# A nanobody against a Branchiibius polyketide cyclase

The binder, a nanobody, covers a largely helical patch of a Branchiibius polyketide cyclase, where small hydrophobic side chains lie among charged ones, beside the end of the target chain. Structures and outcomes alike come from computation, not from experiment.

Target sequence: MRRQVAVRGDAPLEVAWHRYVDLDAWPDWSPQIRGVLCDQRTLAPGLRGTVQGLLGVGVPFEVLSVDTAARQWVWRASLLGSAVEMTHLLRTDGDQTVATLIAEGPAIVVLPYLPLATVALGRLTRA

Starting binder: DVQLVESGGGLVQPGGSLRLSCAASESISNIIMLAWYRQGPGEQRELVAVIFKGGNTYYADSVKGRFTISRDNAKNMVYLLMSNLRPEDTAVYYCNRGLWGPWGQGTQVTVSS

Predicted starting complex, target first:
Amino acid sequence: MRRQVAVRGDAPLEVAWHRYVDLDAWPDWSPQIRGVLCDQRTLAPGLRGTVQGLLGVGVPFEVLSVDTAARQWVWRASLLGSAVEMTHLLRTDGDQTVATLIAEGPAIVVLPYLPLATVALGRLTRA
Amino acid sequence: DVQLVESGGGLVQPGGSLRLSCAASESISNIIMLAWYRQGPGEQRELVAVIFKGGNTYYADSVKGRFTISRDNAKNMVYLLMSNLRPEDTAVYYCNRGLWGPWGQGTQVTVSS
Repeated sequence: MRRQVAVRGDAPLEVAWHRYVDLDAWPDWSPQIRGVLCDQRTLAPGLRGTVQGLLGVGVPFEVLSVDTAARQWVWRASLLGSAVEMTHLLRTDGDQTVATLIAEGPAIVVLPYLPLATVALGRLTRA
Repeated sequence: DVQLVESGGGLVQPGGSLRLSCAASESISNIIMLAWYRQGPGEQRELVAVIFKGGNTYYADSVKGRFTISRDNAKNMVYLLMSNLRPEDTAVYYCNRGLWGPWGQGTQVTVSS
């Protein structure tokens, strides 16, 4: 299953981008994340780690690509034993920034994830 | 968890200058993004200025050319130098990591003749 959500907000594009790049910031804009276990704190291709969810649930992940010029990055997470691939894009639209998420994986994982992602992207793009 | 404490606010005449300070409880040298926000009476909180680890800056259109953000990693300080102040700059000013919370108490700036 492949689904897409887009959220717009007033954050400058560079501010929103650095919220993705700084793994220490993920718990502050993504409320389902308590922390990130990873040897590096800056987003990079090939980076592997574990997202610490609520109640101590760990979600392993791998960053597949980071294209700073295109303001795009791709990562894969293992949720409920299933891989979900997530593509993040940022673009400007007038004075606003549009954050797009494309999620691909089993429907049982993708469909419940979309509302959570919409809330997180709202915080990511909020000035 | 880095704590940021704002200070340096006060009452100032239109056209005047003021420097706000933001003291960090820990080293800021590895913090990617530091920002000043403000909230005027009856208004929503708005982003004023950002400084990135590499030294790049962003300013809201309403303050460009009048405000300067800077960081001193050795002193763990962030500054906002405000020049040519106007009554519409009256607000509580907040220092933060470019995120929507947690918020400190802020520092009040009042521009009044």

At first, the binder's CDR1 and CDR2 loops cover target residues between P12 and D22, while CDR3 reaches R19, A25, D28 and the terminal R126 and A127. Each candidate modifies the best binder so far, called the working design.

1. Binder F52 rests on target E14, V15 and H18, Y58 on target P12, and W100 on the target's terminus; G98's backbone hydrogen-bonds to target R19. Do F52R, Y58V, G98S and W100L together help or harm binding? Prediction: they harm it greatly. No reliable pose emerges. Losing three aromatic side chains may matter, but no substitution is isolated.

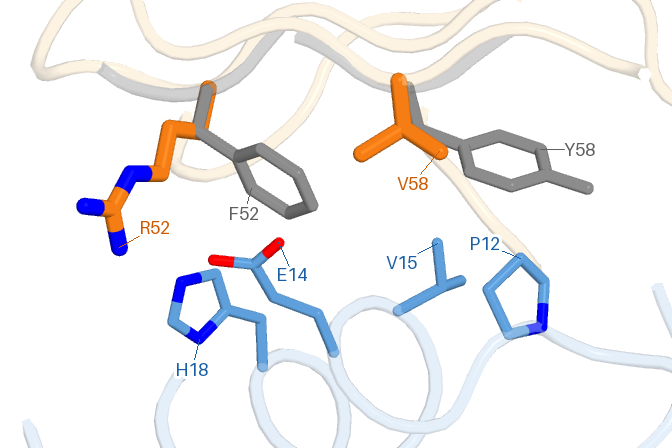
F52R and Y58V are overlaid on the earlier pose, with old side chains gray, new ones orange, and target P12, E14, V15 and H18 blue. Only one of the repeated predictions is pictured each time, with dashes for its possible hydrogen bonds; the text goes by what most predictions agree on, which may be fewer bonds.

2. Binder W100 lies against target R126 and A127, hydrogen-bonding to the latter's backbone. Would W100F bind better or worse? Prediction: worse. Its placement is uncertain, but phenylalanine has no side-chain donor, so losing that hydrogen bond is a plausible cause.

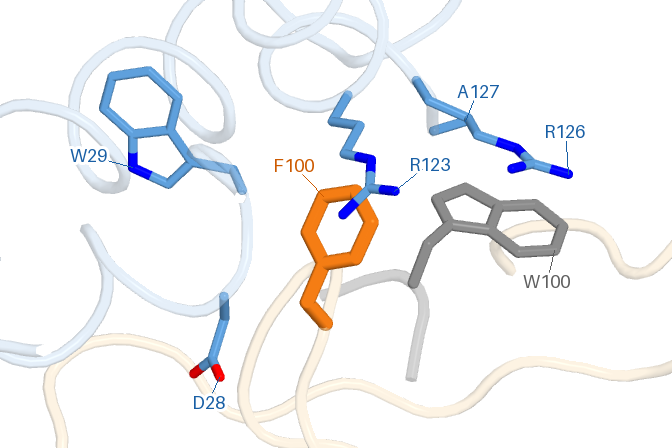
W100F is overlaid on the earlier pose near target R123, R126 and A127.

3. Binder V50 grazes target V15, and Y58 contacts target P12. Are V50M and Y58F likely to reinforce the interaction? Prediction: no, they likely undermine it severely. With no dependable pose, crowding by methionine and loss of tyrosine's hydroxyl remain guesses.

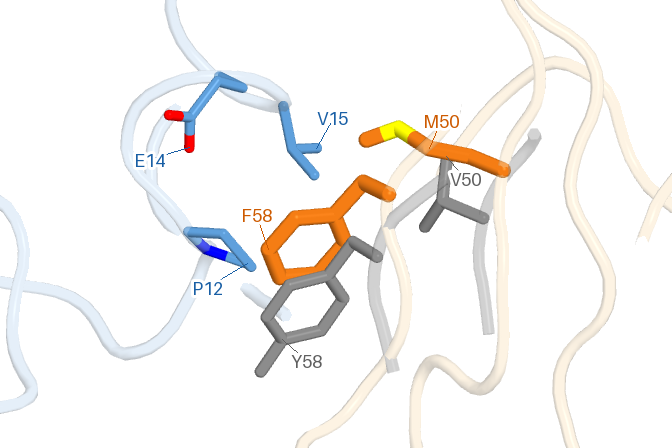
V50M and Y58F appear beside target P12, E14 and V15.

4. In CDR1, I32 sits against target H18, V21 and D22. What does I32L do to engagement? Prediction: probably much stronger engagement, and this becomes the working design. Leucine touches the same residues; branching farther from the backbone may simply fit them better.

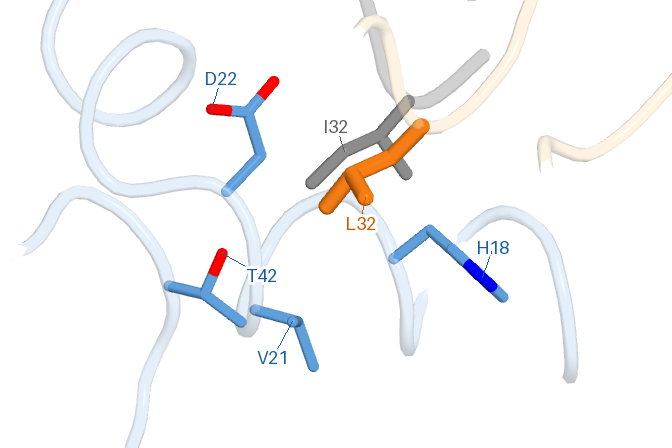
I32L is shown with target H18, V21, D22 and T42.

5. In CDR2, F52 spans target E14, V15 and H18. True or false: F52T would outperform the working design? Prediction: false, it would fall far behind. Threonine reaches only target H18, suggesting that the broad ring is needed to cover this stretch of helix.

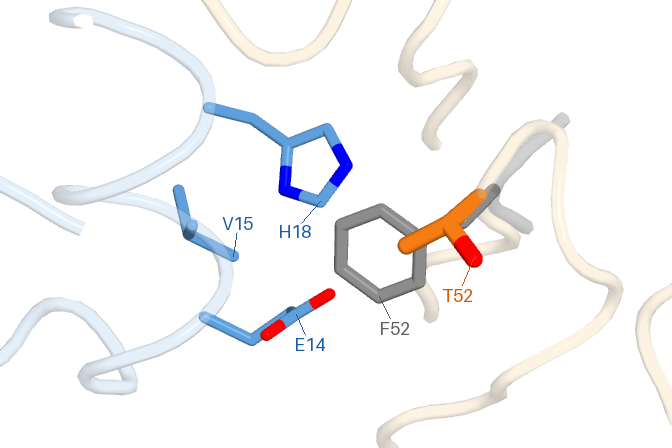
F52T appears with target E14, V15 and H18.

6. Binder K53 has no stable contact, while L99 meets target R19, A25 and D28. Would skipping K53R with L99A mean missing a better binder? Prediction: no, binding declines sharply. Both new residues merely brush the target, and binder W100 trades its terminal packing for target R19, D28 and W29. The tryptophan may be moving into space that leucine vacates.

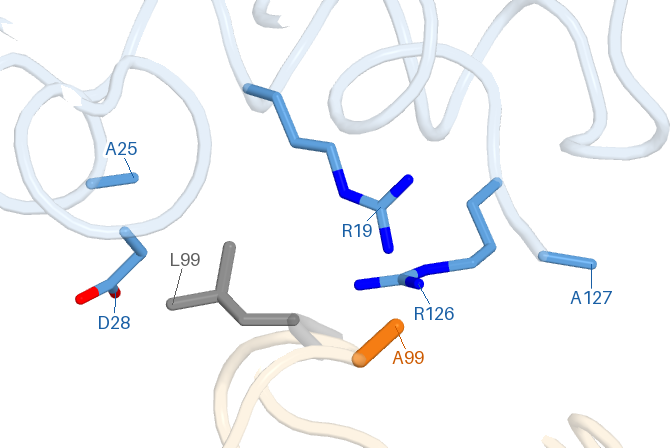
L99A is shown among target R19, A25, D28, R126 and A127.

7. Binder L32 and M33 both touch target H18, L99 meets target R19, A25 and D28, and W100 holds the terminus. Do L32N, M33W, L99M and W100Y help or harm? Prediction: they harm binding badly. No trustworthy pose is available to show which substitution is responsible.

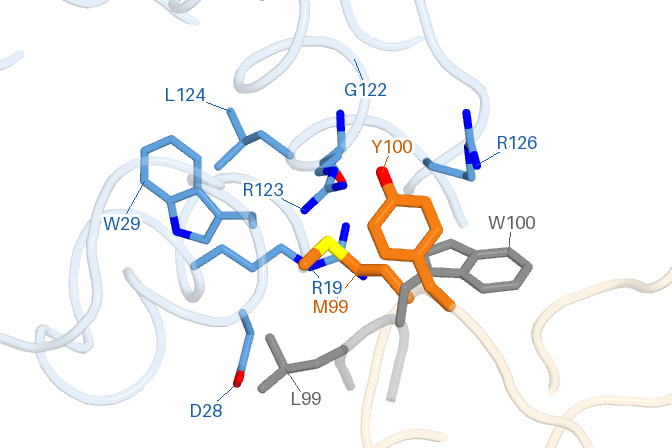
L99M and W100Y appear near target R19, D28, W29 and R126.

8. Binder L32, M33 and W100 have those same contacts, and G98 bonds to target R19. Does a candidate with L32A, M33Q, G98N and W100Y bind better or worse? Prediction: much worse. The binder shifts: A32 moves to target D24 and A25, Q33 bonds to target R19, Y100 bonds to target R123's backbone, and N98 has no steady partner. New salt bridges elsewhere apparently fail to compensate.

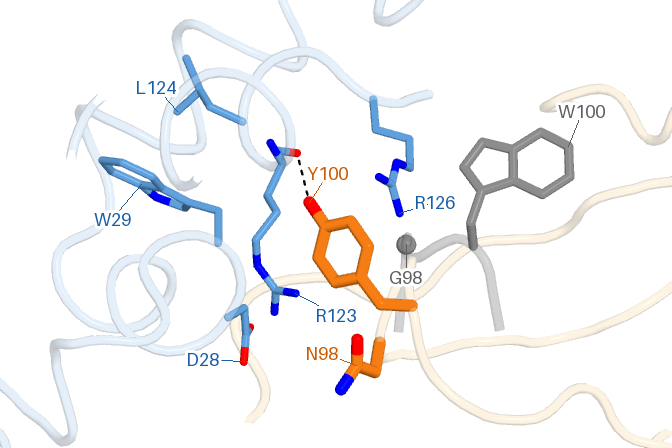
W100Y and G98N appear near target D28, W29, R123 and R126, with the old binder overlaid on the new pose.

9. In CDR3, L99 contacts target R19, A25 and D28, and W100 contacts target R126 and A127. Are L99A and W100R likely to reinforce the interaction? Prediction: yes, and both enter the working design. Binder A99 keeps only target R19. Binder R100 preserves the terminal packing and the bond to A127's backbone, despite target R126's like charge. Compared with candidate 6, this suggests that arginine holds the terminus better than tryptophan when its neighbour is small.

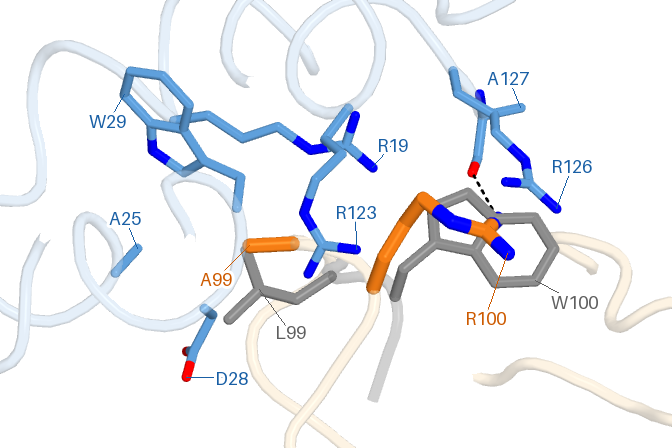
L99A and W100R are shown with target R19, D28, R126 and A127.

10. Binder L32 touches target H18, V21 and D22, G98 bonds to target R19, R100 holds the terminus, and G101 skims target D28. How do L32V, G98N, R100Y and G101A affect engagement? Prediction: it is probably far weaker. Binder N98 and Y100 settle against target D28, while framework Y37 loses its hydrogen bonds to target R19 and A127. Those losses may outweigh the new contacts.

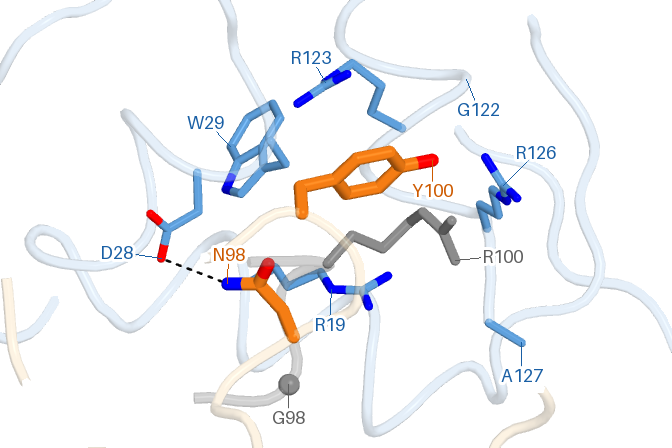
R100Y and G98N appear with target R19, D28, W29, R126 and A127.

11. Binder L32 lies by target H18, Y58 by target P12, R97 by target D24, and R100 by the terminus. True or false: L32Y, Y58M, R97L and R100L would beat the working design? Prediction: false, by a wide margin. No convincing pose forms, leaving the cause unresolved.

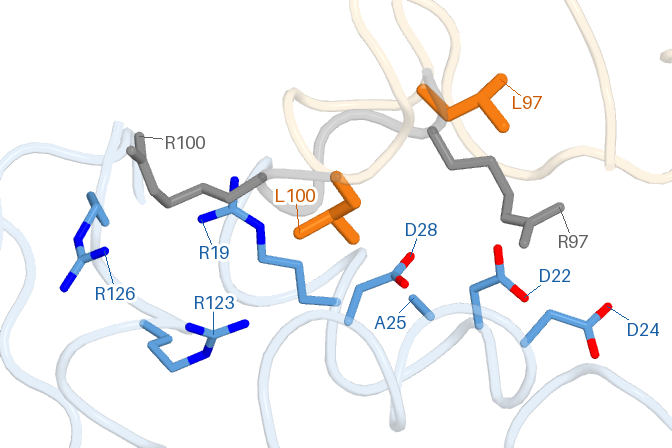
R97L and R100L are shown near target R19, D22, D24, D28 and R126.

12. Binder A99 touches target R19, and R100 bonds to target A127. Would dropping A99P with R100H forfeit a better binder? Prediction: no, binding falls steeply. Binder P99 still touches target R19, but G98 loses its bond there, and H100 bonds to target R123's backbone. Proline may distort the loop, or histidine may be too short to reach A127.

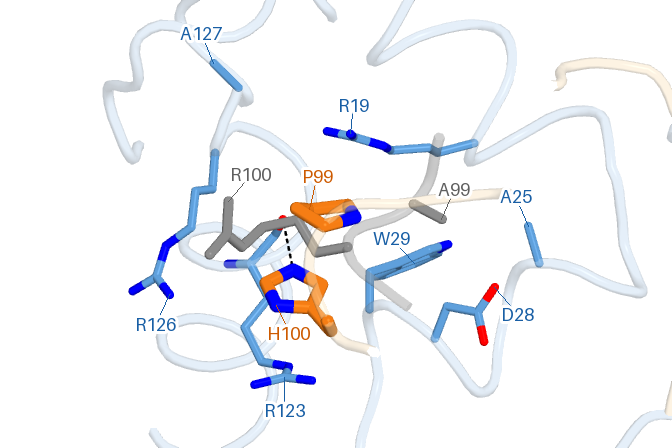
A99P and R100H appear beside target R19, D28, R123 and A127.

13. Binder L32 contacts target H18, V21 and D22, A99 contacts target R19, and G101 and P102 graze target D28. Do L32R, A99F, G101K and P102K help or harm? Prediction: neither, really, so the working design stays. Binder R32 bonds to target T42, F99 covers target D24, A25 and D28, and K101 bonds to target P27 and D28. Possibly offsetting this, K101 nears the target's positive R123, and R100 loses its packing against target A127.

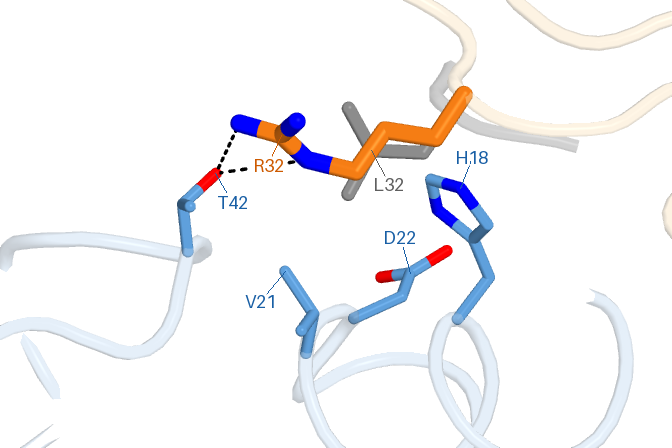
L32R is shown with target H18, V21, D22 and T42.

14. Binder L32 still rests on target H18, V21 and D22, with P102 just reaching target D28. Would L32I with P102A bind better or worse? Prediction: far worse. Binder I32 lands on target D24 and A25, A102 has no lasting contact, and Y37's bond and A99's packing with target R19 disappear. Candidate 4 makes isoleucine the likelier cause.

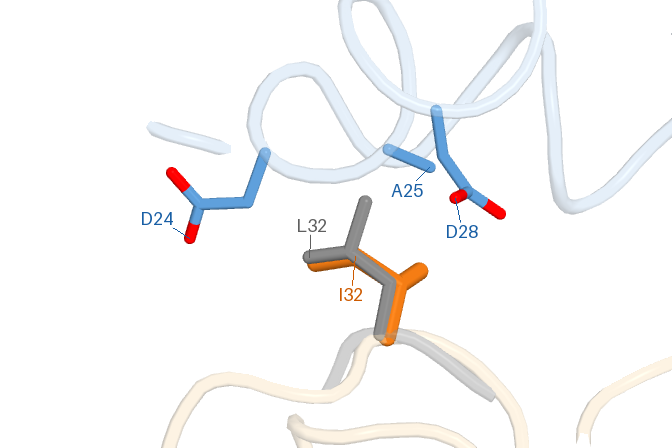
L32I appears near target D24, A25 and D28, with the old binder overlaid on the new pose.

15. Binder I31 and K53 lack steady contacts, L32 meets target H18, V21 and D22, and A99 meets target R19. Are I31L, L32P, K53R and A99T likely to reinforce the interaction? Prediction: yes, and all four are carried forward. In a shifted pose, binder R53 forms salt bridges with target D22 and D24. Binder P32 lies on target D22, D24 and A25, its backbone bonding to H18. Binder T99 touches target D28, while L31 remains without a partner. Charge pairing plausibly contributes, though no substitution is tested alone.

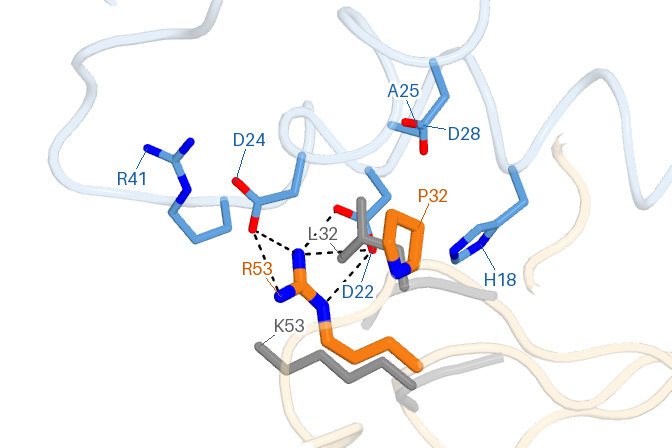
L32P and K53R appear near target H18, D22, D24 and A25, with the old binder overlaid on the new pose.

16. Binder R97 now forms a salt bridge with target D28. What does R97K do to engagement? Prediction: probably little, and arginine is retained. Lysine makes no stable contact, suggesting that this bridge adds little.

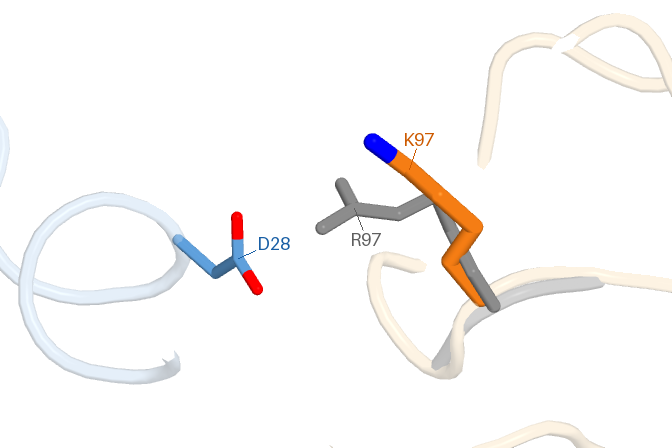
R97K is shown with target D28.

The best design is candidate 15, predicted to bind far better than the start. It carries I31L, I32P, K53R, L99T and W100R.

Final binder: DVQLVESGGGLVQPGGSLRLSCAASESISNLPMLAWYRQGPGEQRELVAVIFRGGNTYYADSVKGRFTISRDNAKNMVYLLMSNLRPEDTAVYYCNRGTRGPWGQGTQVTVSS

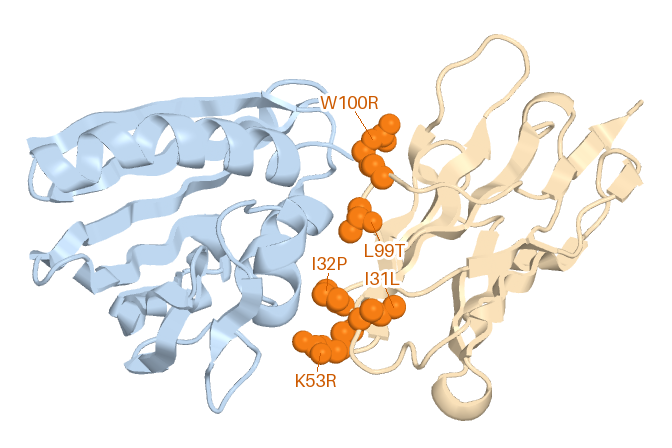
The final complex shows the target in pale blue, the binder in pale orange, and side chains differing from the start as orange spheres.

The predictions favor broad packing over the target's P12 to H18 stretch. Binder F52 is the clearest case, since threonine alone costs heavily. M33, L47 and Y58 add hydrophobic or aromatic surface there, though none is varied alone. At binder position 32, shape seems decisive: leucine is much preferred to isoleucine, and proline is accommodated in the shifted pose, where a positive R53 meets the target's acidic D22 and D24.

In CDR3, the predictions favor keeping G98, whose backbone bonds to target R19, and a long hydrogen-bond donor at 100 that joins framework Y37 in holding target A127. Arginine or tryptophan serves, but a small residue at 99 fares well only alongside arginine. They disfavor shrinking F52 or placing phenylalanine at 100. Replacing G98, or using leucine, tyrosine or histidine at 100, also looks unpromising, although that evidence comes only from combined substitutions.